The starting design is an 84-residue helical minibinder that lays its first and third helices against a DUF2808 domain-containing protein from Nostocales.

Target: MNRKLTPTTIFVLTMAVLVPATYANPTPQSSNFPHVISLGESPQGIRHWRILRHTLKIAVPENSKTISQLIIEAPANIVLRESIDMYEQSGKEIAAKVSIQGKKATLEFAESVAPGTTIIVKMNNVKKTAVTTGNKFYNISTIFAGMNVELPIGIVQLRVI

Starting design: QMYKNYMRSYEKMKRSVEGYIGKYDKRLAEEGRKVIKIFKDAIRRGEPDEKINQVMGMVQEMLLDIIIELLKKLRERAKKNHHN

Structure prediction before any mutation:
Amino acid sequence: MNRKLTPTTIFVLTMAVLVPATYANPTPQSSNFPHVISLGESPQGIRHWRILRHTLKIAVPENSKTISQLIIEAPANIVLRESIDMYEQSGKEIAAKVSIQGKKATLEFAESVAPGTTIIVKMNNVKKTAVTTGNKFYNISTIFAGMNVELPIGIVQLRVI
Amino acid sequence: QMYKNYMRSYEKMKRSVEGYIGKYDKRLAEEGRKVIKIFKDAIRRGEPDEKINQVMGMVQEMLLDIIIELLKKLRERAKKNHHN
Repeated sequence: MNRKLTPTTIFVLTMAVLVPATYANPTPQSSNFPHVISLGESPQGIRHWRILRHTLKIAVPENSKTISQLIIEAPANIVLRESIDMYEQSGKEIAAKVSIQGKKATLEFAESVAPGTTIIVKMNNVKKTAVTTGNKFYNISTIFAGMNVELPIGIVQLRVI
Repeated sequence: QMYKNYMRSYEKMKRSVEGYIGKYDKRLAEEGRKVIKIFKDAIRRGEPDEKINQVMGMVQEMLLDIIIELLKKLRERAKKNHHN
């Protein structure tokens, strides 16, 4: 974690308390637009392990449009594998075609994902490399059903502790 | 570096405005350009990350509203053409 980001985080939470409406959310995302809830790694803090899982949780709000695809661009030091499983909050599996080109995983849902869903993406067998330069964030995008246009939904850092 | 990641998100929005919206409706594309400029300007001013993320969320909603308006216009045009 960048130490300069800690004071900024506190500042934003203070502003969120003072500002009603769409921008009062402590996580700065729209309540009606898909957004990243969290990104986690398991097992944590074990650098010599070669079998890691990154778990990405995405909210599809009740007032959102239906999602047909997710596009996940990994940070420079992460190698994604095609072993990617998806679930909704009930635990039901979400079927998708997974394709990987470079740092980008494209998840094409067999059935478009309805509003009110939390999508849990389990990226199995990911590897961390020794790369210390370049992009340090996941960049997440979506394509809504029927729109054929990629829209960004979040930038999220994997926290290294 | 967060600046590069914010600009990458901006460039995706710009491609949507110019490549998708602009293909079908020049006026809506001009509105889209004004909307996404709000995000670009916040990034370029070096606003705190939390502020830039708030602006990104606002801009995402405004841009989606423009795309929805475009789709309604295209569906109306398709219904008239299909009827003929």

All structures here are computational predictions, and every outcome is computed from the modelled interface rather than measured.

Helix 1 runs along the target's strands. Binder R8 and K12 form salt bridges with target E73 and E150 respectively, while binder S9 and M13 rest against target P152. On helix 3, binder Q60 hydrogen-bonds to the backbone of that same proline, and binder L64, I67 and L71 cover a hydrophobic patch made of target F33, F144, M147 and L151.

## Design 1: positions 61 and 71

Helix 3 takes E to S at position 61 and L to Q at position 71. Of the two, the starting design and this variant, the better predicted binder is the variant, by a wide margin.

Binder E61 leans on target S30 and hydrogen-bonds to it, whereas serine bonds to both S30 and N32. Glutamine at 71 touches target M147, as leucine does. Elsewhere, binder N53, M56 and I67 gain contacts with target P26, P28 and M147 respectively, suggesting a better-seated helix. Neither mutation can take the credit alone, and both carry forward in the current lead.

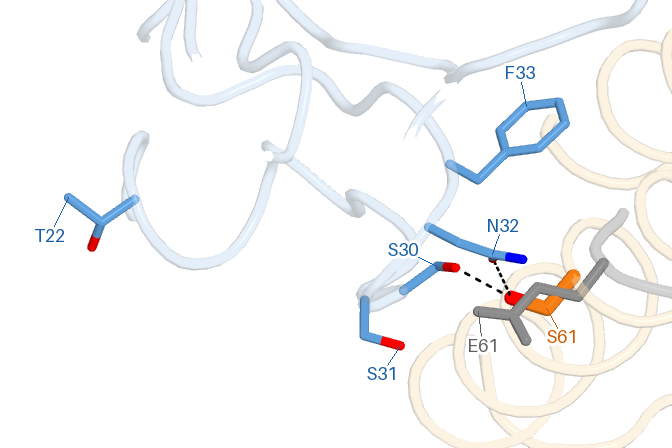
E to S at position 61, with the old side chain gray, the new one orange, and target T22, S30, S31, N32 and F33 blue. In every panel, a dashed line is a polar contact in that particular model; a bond that most other predictions lack is treated as absent in the text.

## Design 2: position 60

According to the structural model, Q to S at position 60 increases binding, so this design becomes the current lead.

Serine gives up glutamine's contact with target P28 but still touches F33 and hydrogen-bonds to the P152 backbone. The pose shifts: binder N53 and M56 leave target P26 and P28 for the strand around I155, while binder N5 loses touch with I155. Making the same hydrogen bond with a shorter side chain may let helix 3 settle closer to that strand.

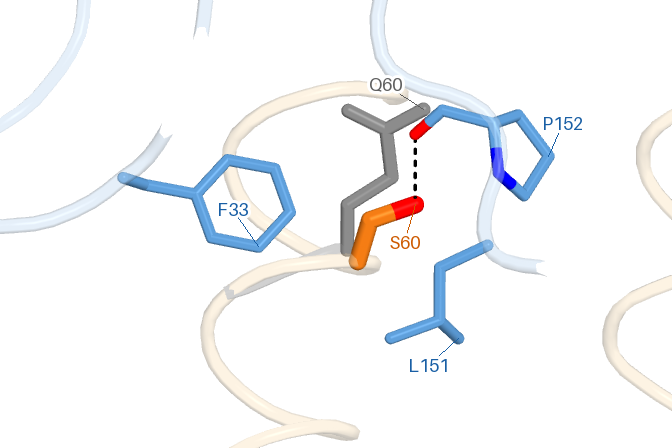
Q to S at position 60 beside target F33, L151 and P152, with the old binder laid onto the new pose.

## Design 3: position 71

The predicted effect of Q to E at position 71 is neutral, and the current lead stays.

Glutamine lies against target M147 and hydrogen-bonds to the G146 backbone. Glutamate, which lacks the amide donor, holds no lasting contact. The binder shifts and its N5 regains target I155, so either that compensates or glutamine's contacts are worth little.

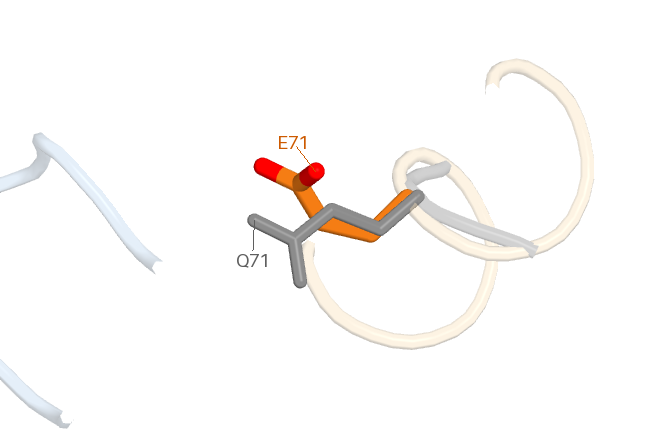
Q to E at position 71, with the old binder laid onto the new pose and no target residue near enough to draw.

## Design 4: position 16

The short version for S to K at position 16: likely worse binding, so it is dropped.

This helix 1 serine only grazes target V149 and E150. Lysine presses against both and hydrogen-bonds to the E150 backbone, but the pose moves. Binder K12 loses its salt bridge and packing with target E150, and binder L64 trades target F33 for K65. A second positive charge one turn from binder K12 plausibly disturbs a pairing worth more than the new contacts.

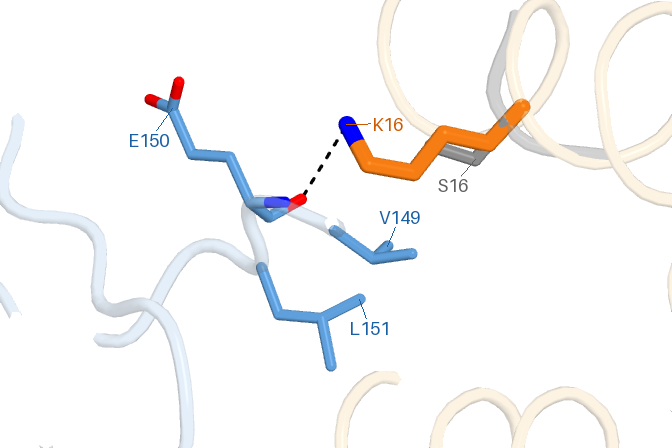
S to K at position 16 beside target V149, E150 and L151, with the old binder laid onto the new pose.

## Design 5: position 5

The variant with N to E at position 5 shows no predicted gain or loss, and is not kept.

Asparagine brushes target F137 and N139. In a shifted pose, glutamate sits against target N135 and I155 instead. It finds no salt bridge, which may be why the added charge earns nothing.

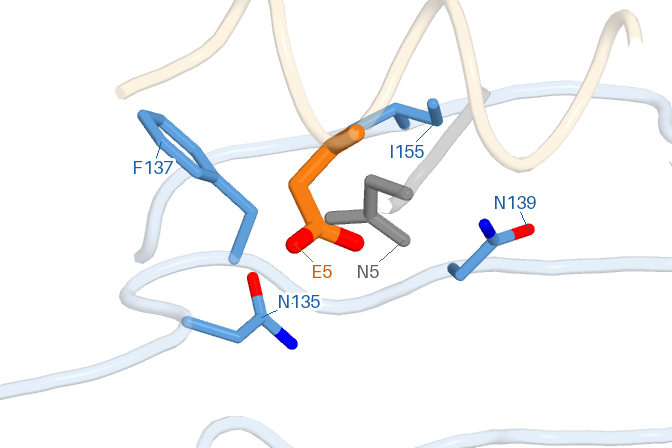
N to E at position 5, with target N135, F137, N139 and I155.

## Design 6: positions 54 and 61

Computed for Q to E at position 54 together with S to E at position 61: essentially unaltered binding. Neither carries forward.

The pose shifts, position 54 loses a faint contact with target I10, and position 61 touches target F33 with either side chain. Restoring the original glutamate at no evident cost suggests that serine at 61 is not essential in this background, although the paired mutation clouds the comparison.

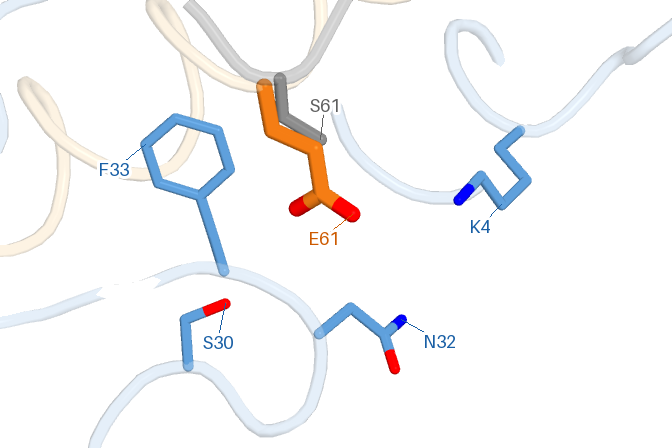
S to E at position 61, with target K4, S30, N32 and F33.

## Design 7: position 16

Between the current lead and the variant with S to I at position 16, the better predicted binder is the variant, which takes over.

Isoleucine turns serine's glancing touch into proper packing against target V149, a natural partner for a branched hydrophobic side chain. As the pose adjusts, binder N5 picks up target I155 and binder Q71 loses its bond to target G146. Binder K12 stops packing against target E150 and nears the like-charged target K104, but keeps its salt bridge. Since lysine at 16 also reaches V149, the advantage seems to lie in covering it without breaking that bridge.

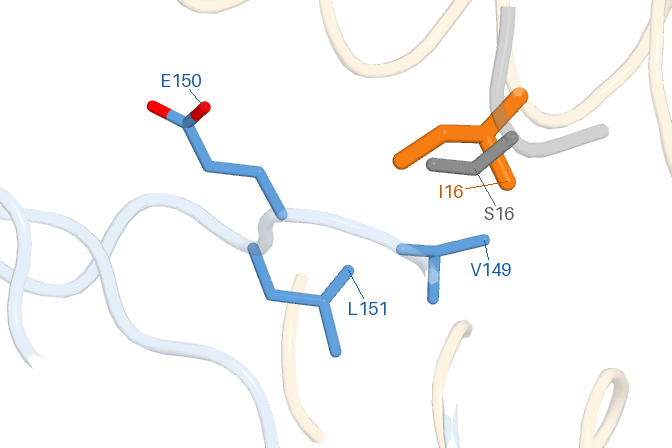
S to I at position 16, with target V149, E150 and L151.

## Design 8: position 30

In the model, E to R at position 30 leaves binding unaffected, so glutamate stays.

This position is on helix 2, and neither side chain makes steady contact with the target. Even a full charge reversal presumably has no partner to act on.

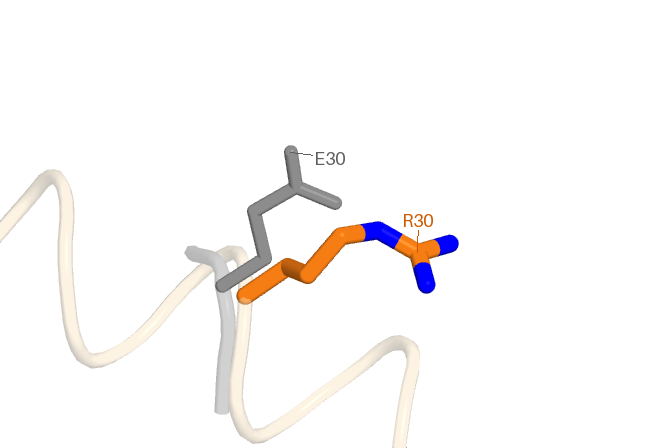
E to R at position 30, with no target residue close enough to draw.

## Design 9: position 6

The computed effect of Y to S at position 6 is favorable, making this the current lead.

Tyrosine rests on target I155, which serine hardly reaches. The gains appear among its helix 1 neighbors: binder N5 and S9 form hydrogen bonds with target N139, and binder K12 is no longer close to target K104. Removing the bulky ring probably lets the helix fit the strands better, so a residue can make a contact and still be in the way.

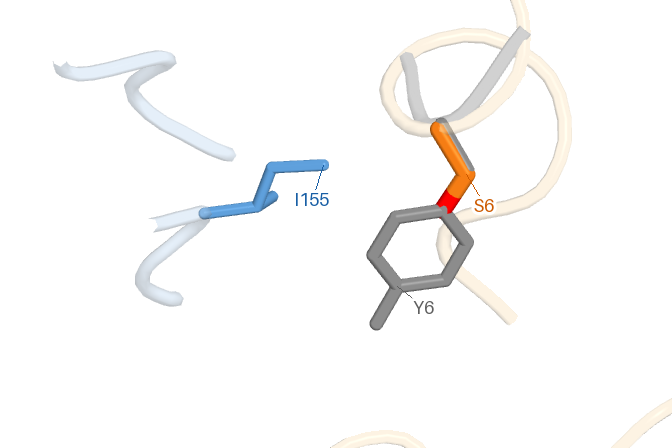
Y to S at position 6 beside target I155, with the old binder laid onto the new pose.

## Design 10: positions 20 and 69

In short, for Y to V at position 20 plus E to Q at position 69: likely no change. The current lead stands.

Valine meets target V149 just as tyrosine does, so the aromatic ring appears dispensable for that contact. Position 69, on helix 3, stays off the target in both forms.

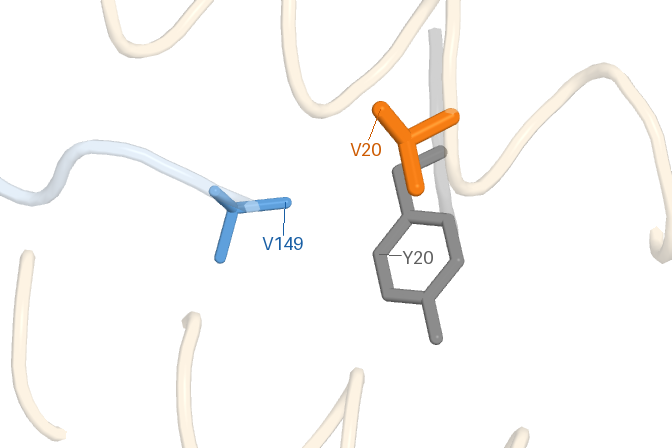
Y to V at position 20, with target V149.

## Design 11: position 2

The variant with M to F at position 2 is predicted to be no better and no worse, so methionine remains.

From the binder's N-terminal loop, both side chains lie against target F137 and I155. The pose shifts and binder I67 reaches target V149, without evident benefit. Either hydrophobic residue seems adequate here.

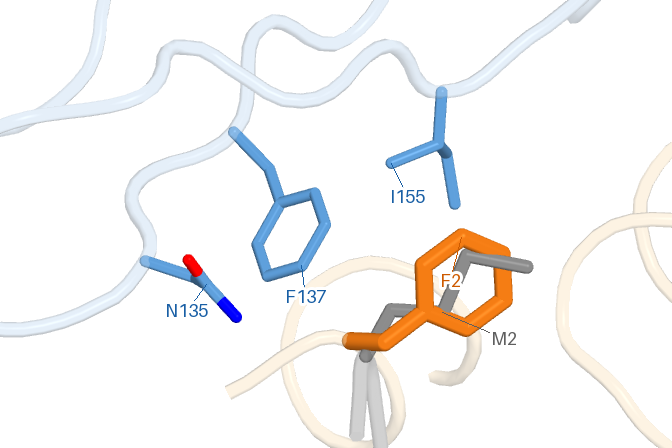
M to F at position 2, with target N135, F137 and I155.

## Design 12: position 55

Computed for V to L at position 55: much the same binding, and the mutation is set aside.

Valine on helix 3 has no stable partner, while the longer leucine reaches target Y23. Binder S60 also gains target L151. The contacts do not explain why this extra packing brings no return.

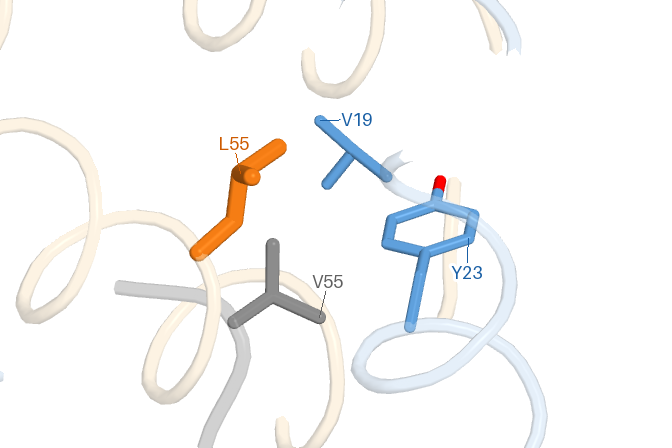
V to L at position 55, with target V19 and Y23.

## Design 13: position 61

Of the current lead and the variant with S to M at position 61, neither is expected to bind better, so serine stays.

Both residues touch target F33, and binder I67 adds a contact with target V149. Methionine often suits an aromatic neighbor, but serine and glutamate reach this ring too, which points to a tolerant position.

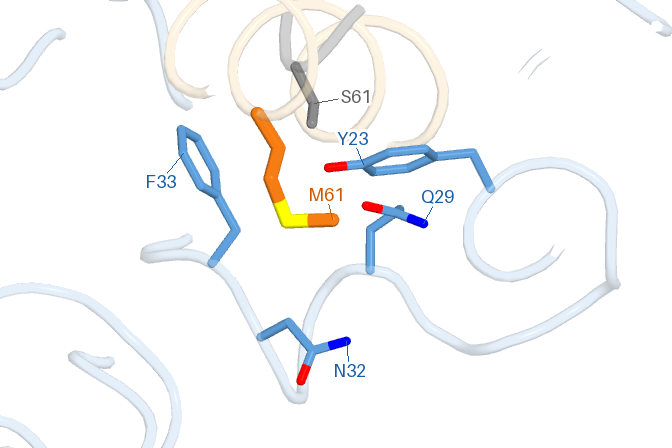
S to M at position 61, with target Y23, Q29, N32 and F33.

## Design 14: position 35

According to the model, V to F at position 35 makes no real difference to binding, and it is not retained.

Even the larger ring finds no consistent target contact from helix 2. Binder S60 picks up target L151, again with no apparent payoff.

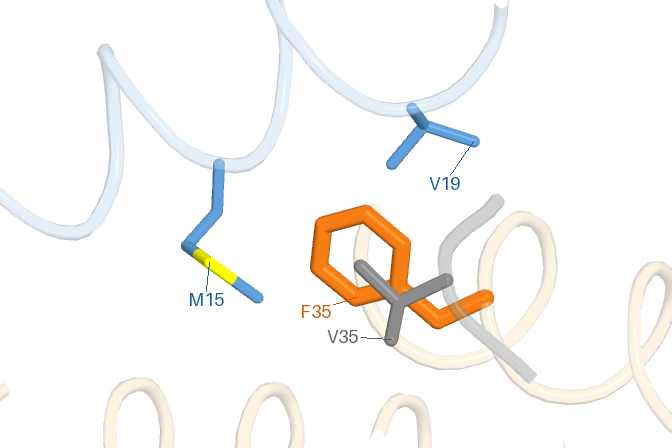
V to F at position 35, with target M15 and V19.

## Design 15: position 76

The modelled effect of E to I at position 76 is neutral, leaving the current lead in place.

This site lies toward the far end of helix 3, where neither residue engages the target. A hydrophobic side chain with no target surface to bury would be expected to add little.

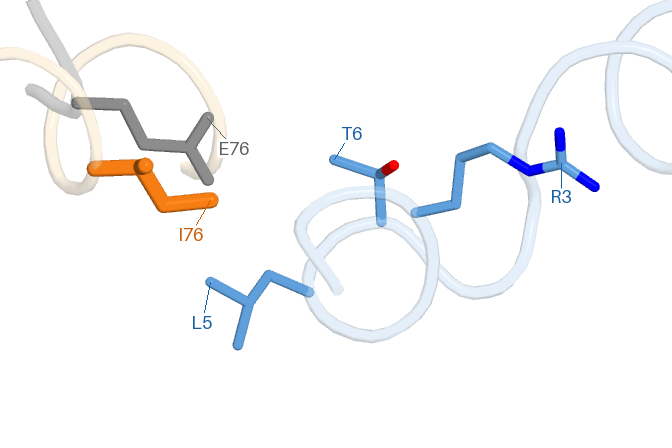
E to I at position 76, with target R3, L5 and T6.

## Design 16: positions 65 and 66

The short version for D to W at position 65 with I to W at position 66: likely no change in binding. Neither is kept.

Aspartate touches target F11, and isoleucine has no steady partner. In a shifted pose, binder W65 lies against target A24 and N25, binder W66 lies against target V19 and Y23, and both hydrogen-bond to the target backbone. Binder D25, L28 and E69 also gather around target Y23. One possible reading is that this N-terminal stretch of the target is loosely positioned and adapts to the binder without anchoring it.

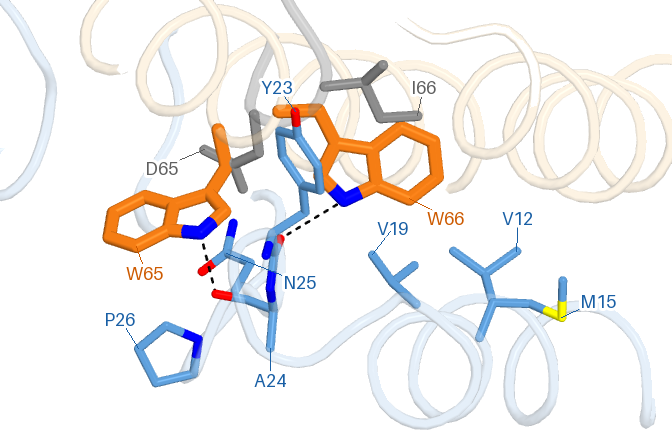
D to W at position 65 and I to W at position 66, with target residues including V19, Y23, A24 and N25.

## Design 17: position 62

The variant with M to E at position 62 comes out even in the prediction, and methionine is retained.

Methionine on helix 3 makes no lasting contact. After a shift in pose, glutamate just skims target R3. The charges are complementary, but the encounter is probably too marginal to matter.

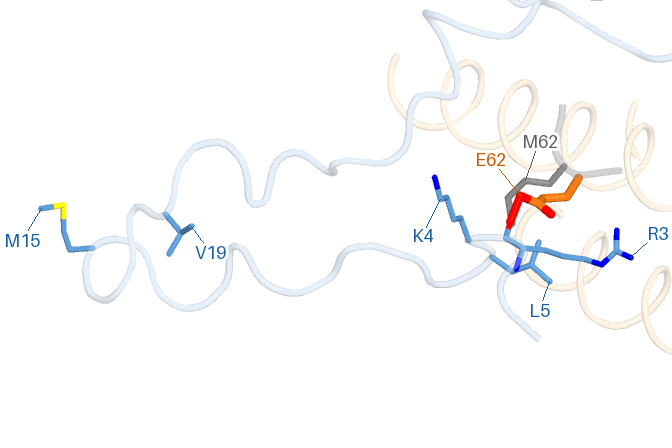
M to E at position 62, with target R3, K4, L5, M15 and V19.

## What the predictions favor

The best overall is design 9, predicted to bind far better than the start, with a confidently modelled interface. It carries Y to S at position 6, S to I at position 16, Q to S at position 60, E to S at position 61 and L to Q at position 71.

Final design: QMYKNSMRSYEKMKRIVEGYIGKYDKRLAEEGRKVIKIFKDAIRRGEPDEKINQVMGMVSSMLLDIIIELQKKLRERAKKNHHN

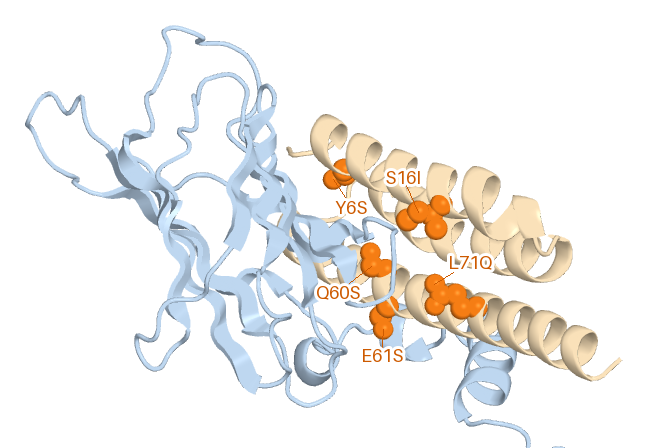
The whole final complex, with the target pale blue, the binder pale orange, and side chains that differ from the start as orange spheres.

On helix 1, the predictions favor a small residue at position 6 and an uncharged, hydrophobic one at 16, facing target V149. Polar residues at 5 and 9 hydrogen-bond to target N139, and positive ones at 8 and 12 pair with target E73 and E150. Hydrophobic side chains at 2, 13 and 20 complete this face, with some freedom of shape at 2 and 20.

On helix 3, they favor a short hydrogen-bonding residue at 60, against the backbone of target P152. Binder N53 and M56 hold the strand around target I155, while hydrophobic residues at 63, 64 and 68 cover target F144, M147 and L151. Position 61 looks permissive, and 71 accepts glutamine or glutamate.

The things to avoid, in these models, are bulk at 6 and 60 and a lysine at 16 that may unsettle the neighboring salt bridge. Mutations on helix 2 and added contacts around target Y23 bring no predicted gain, so the priority is a close fit of helices 1 and 3 against the target's strands.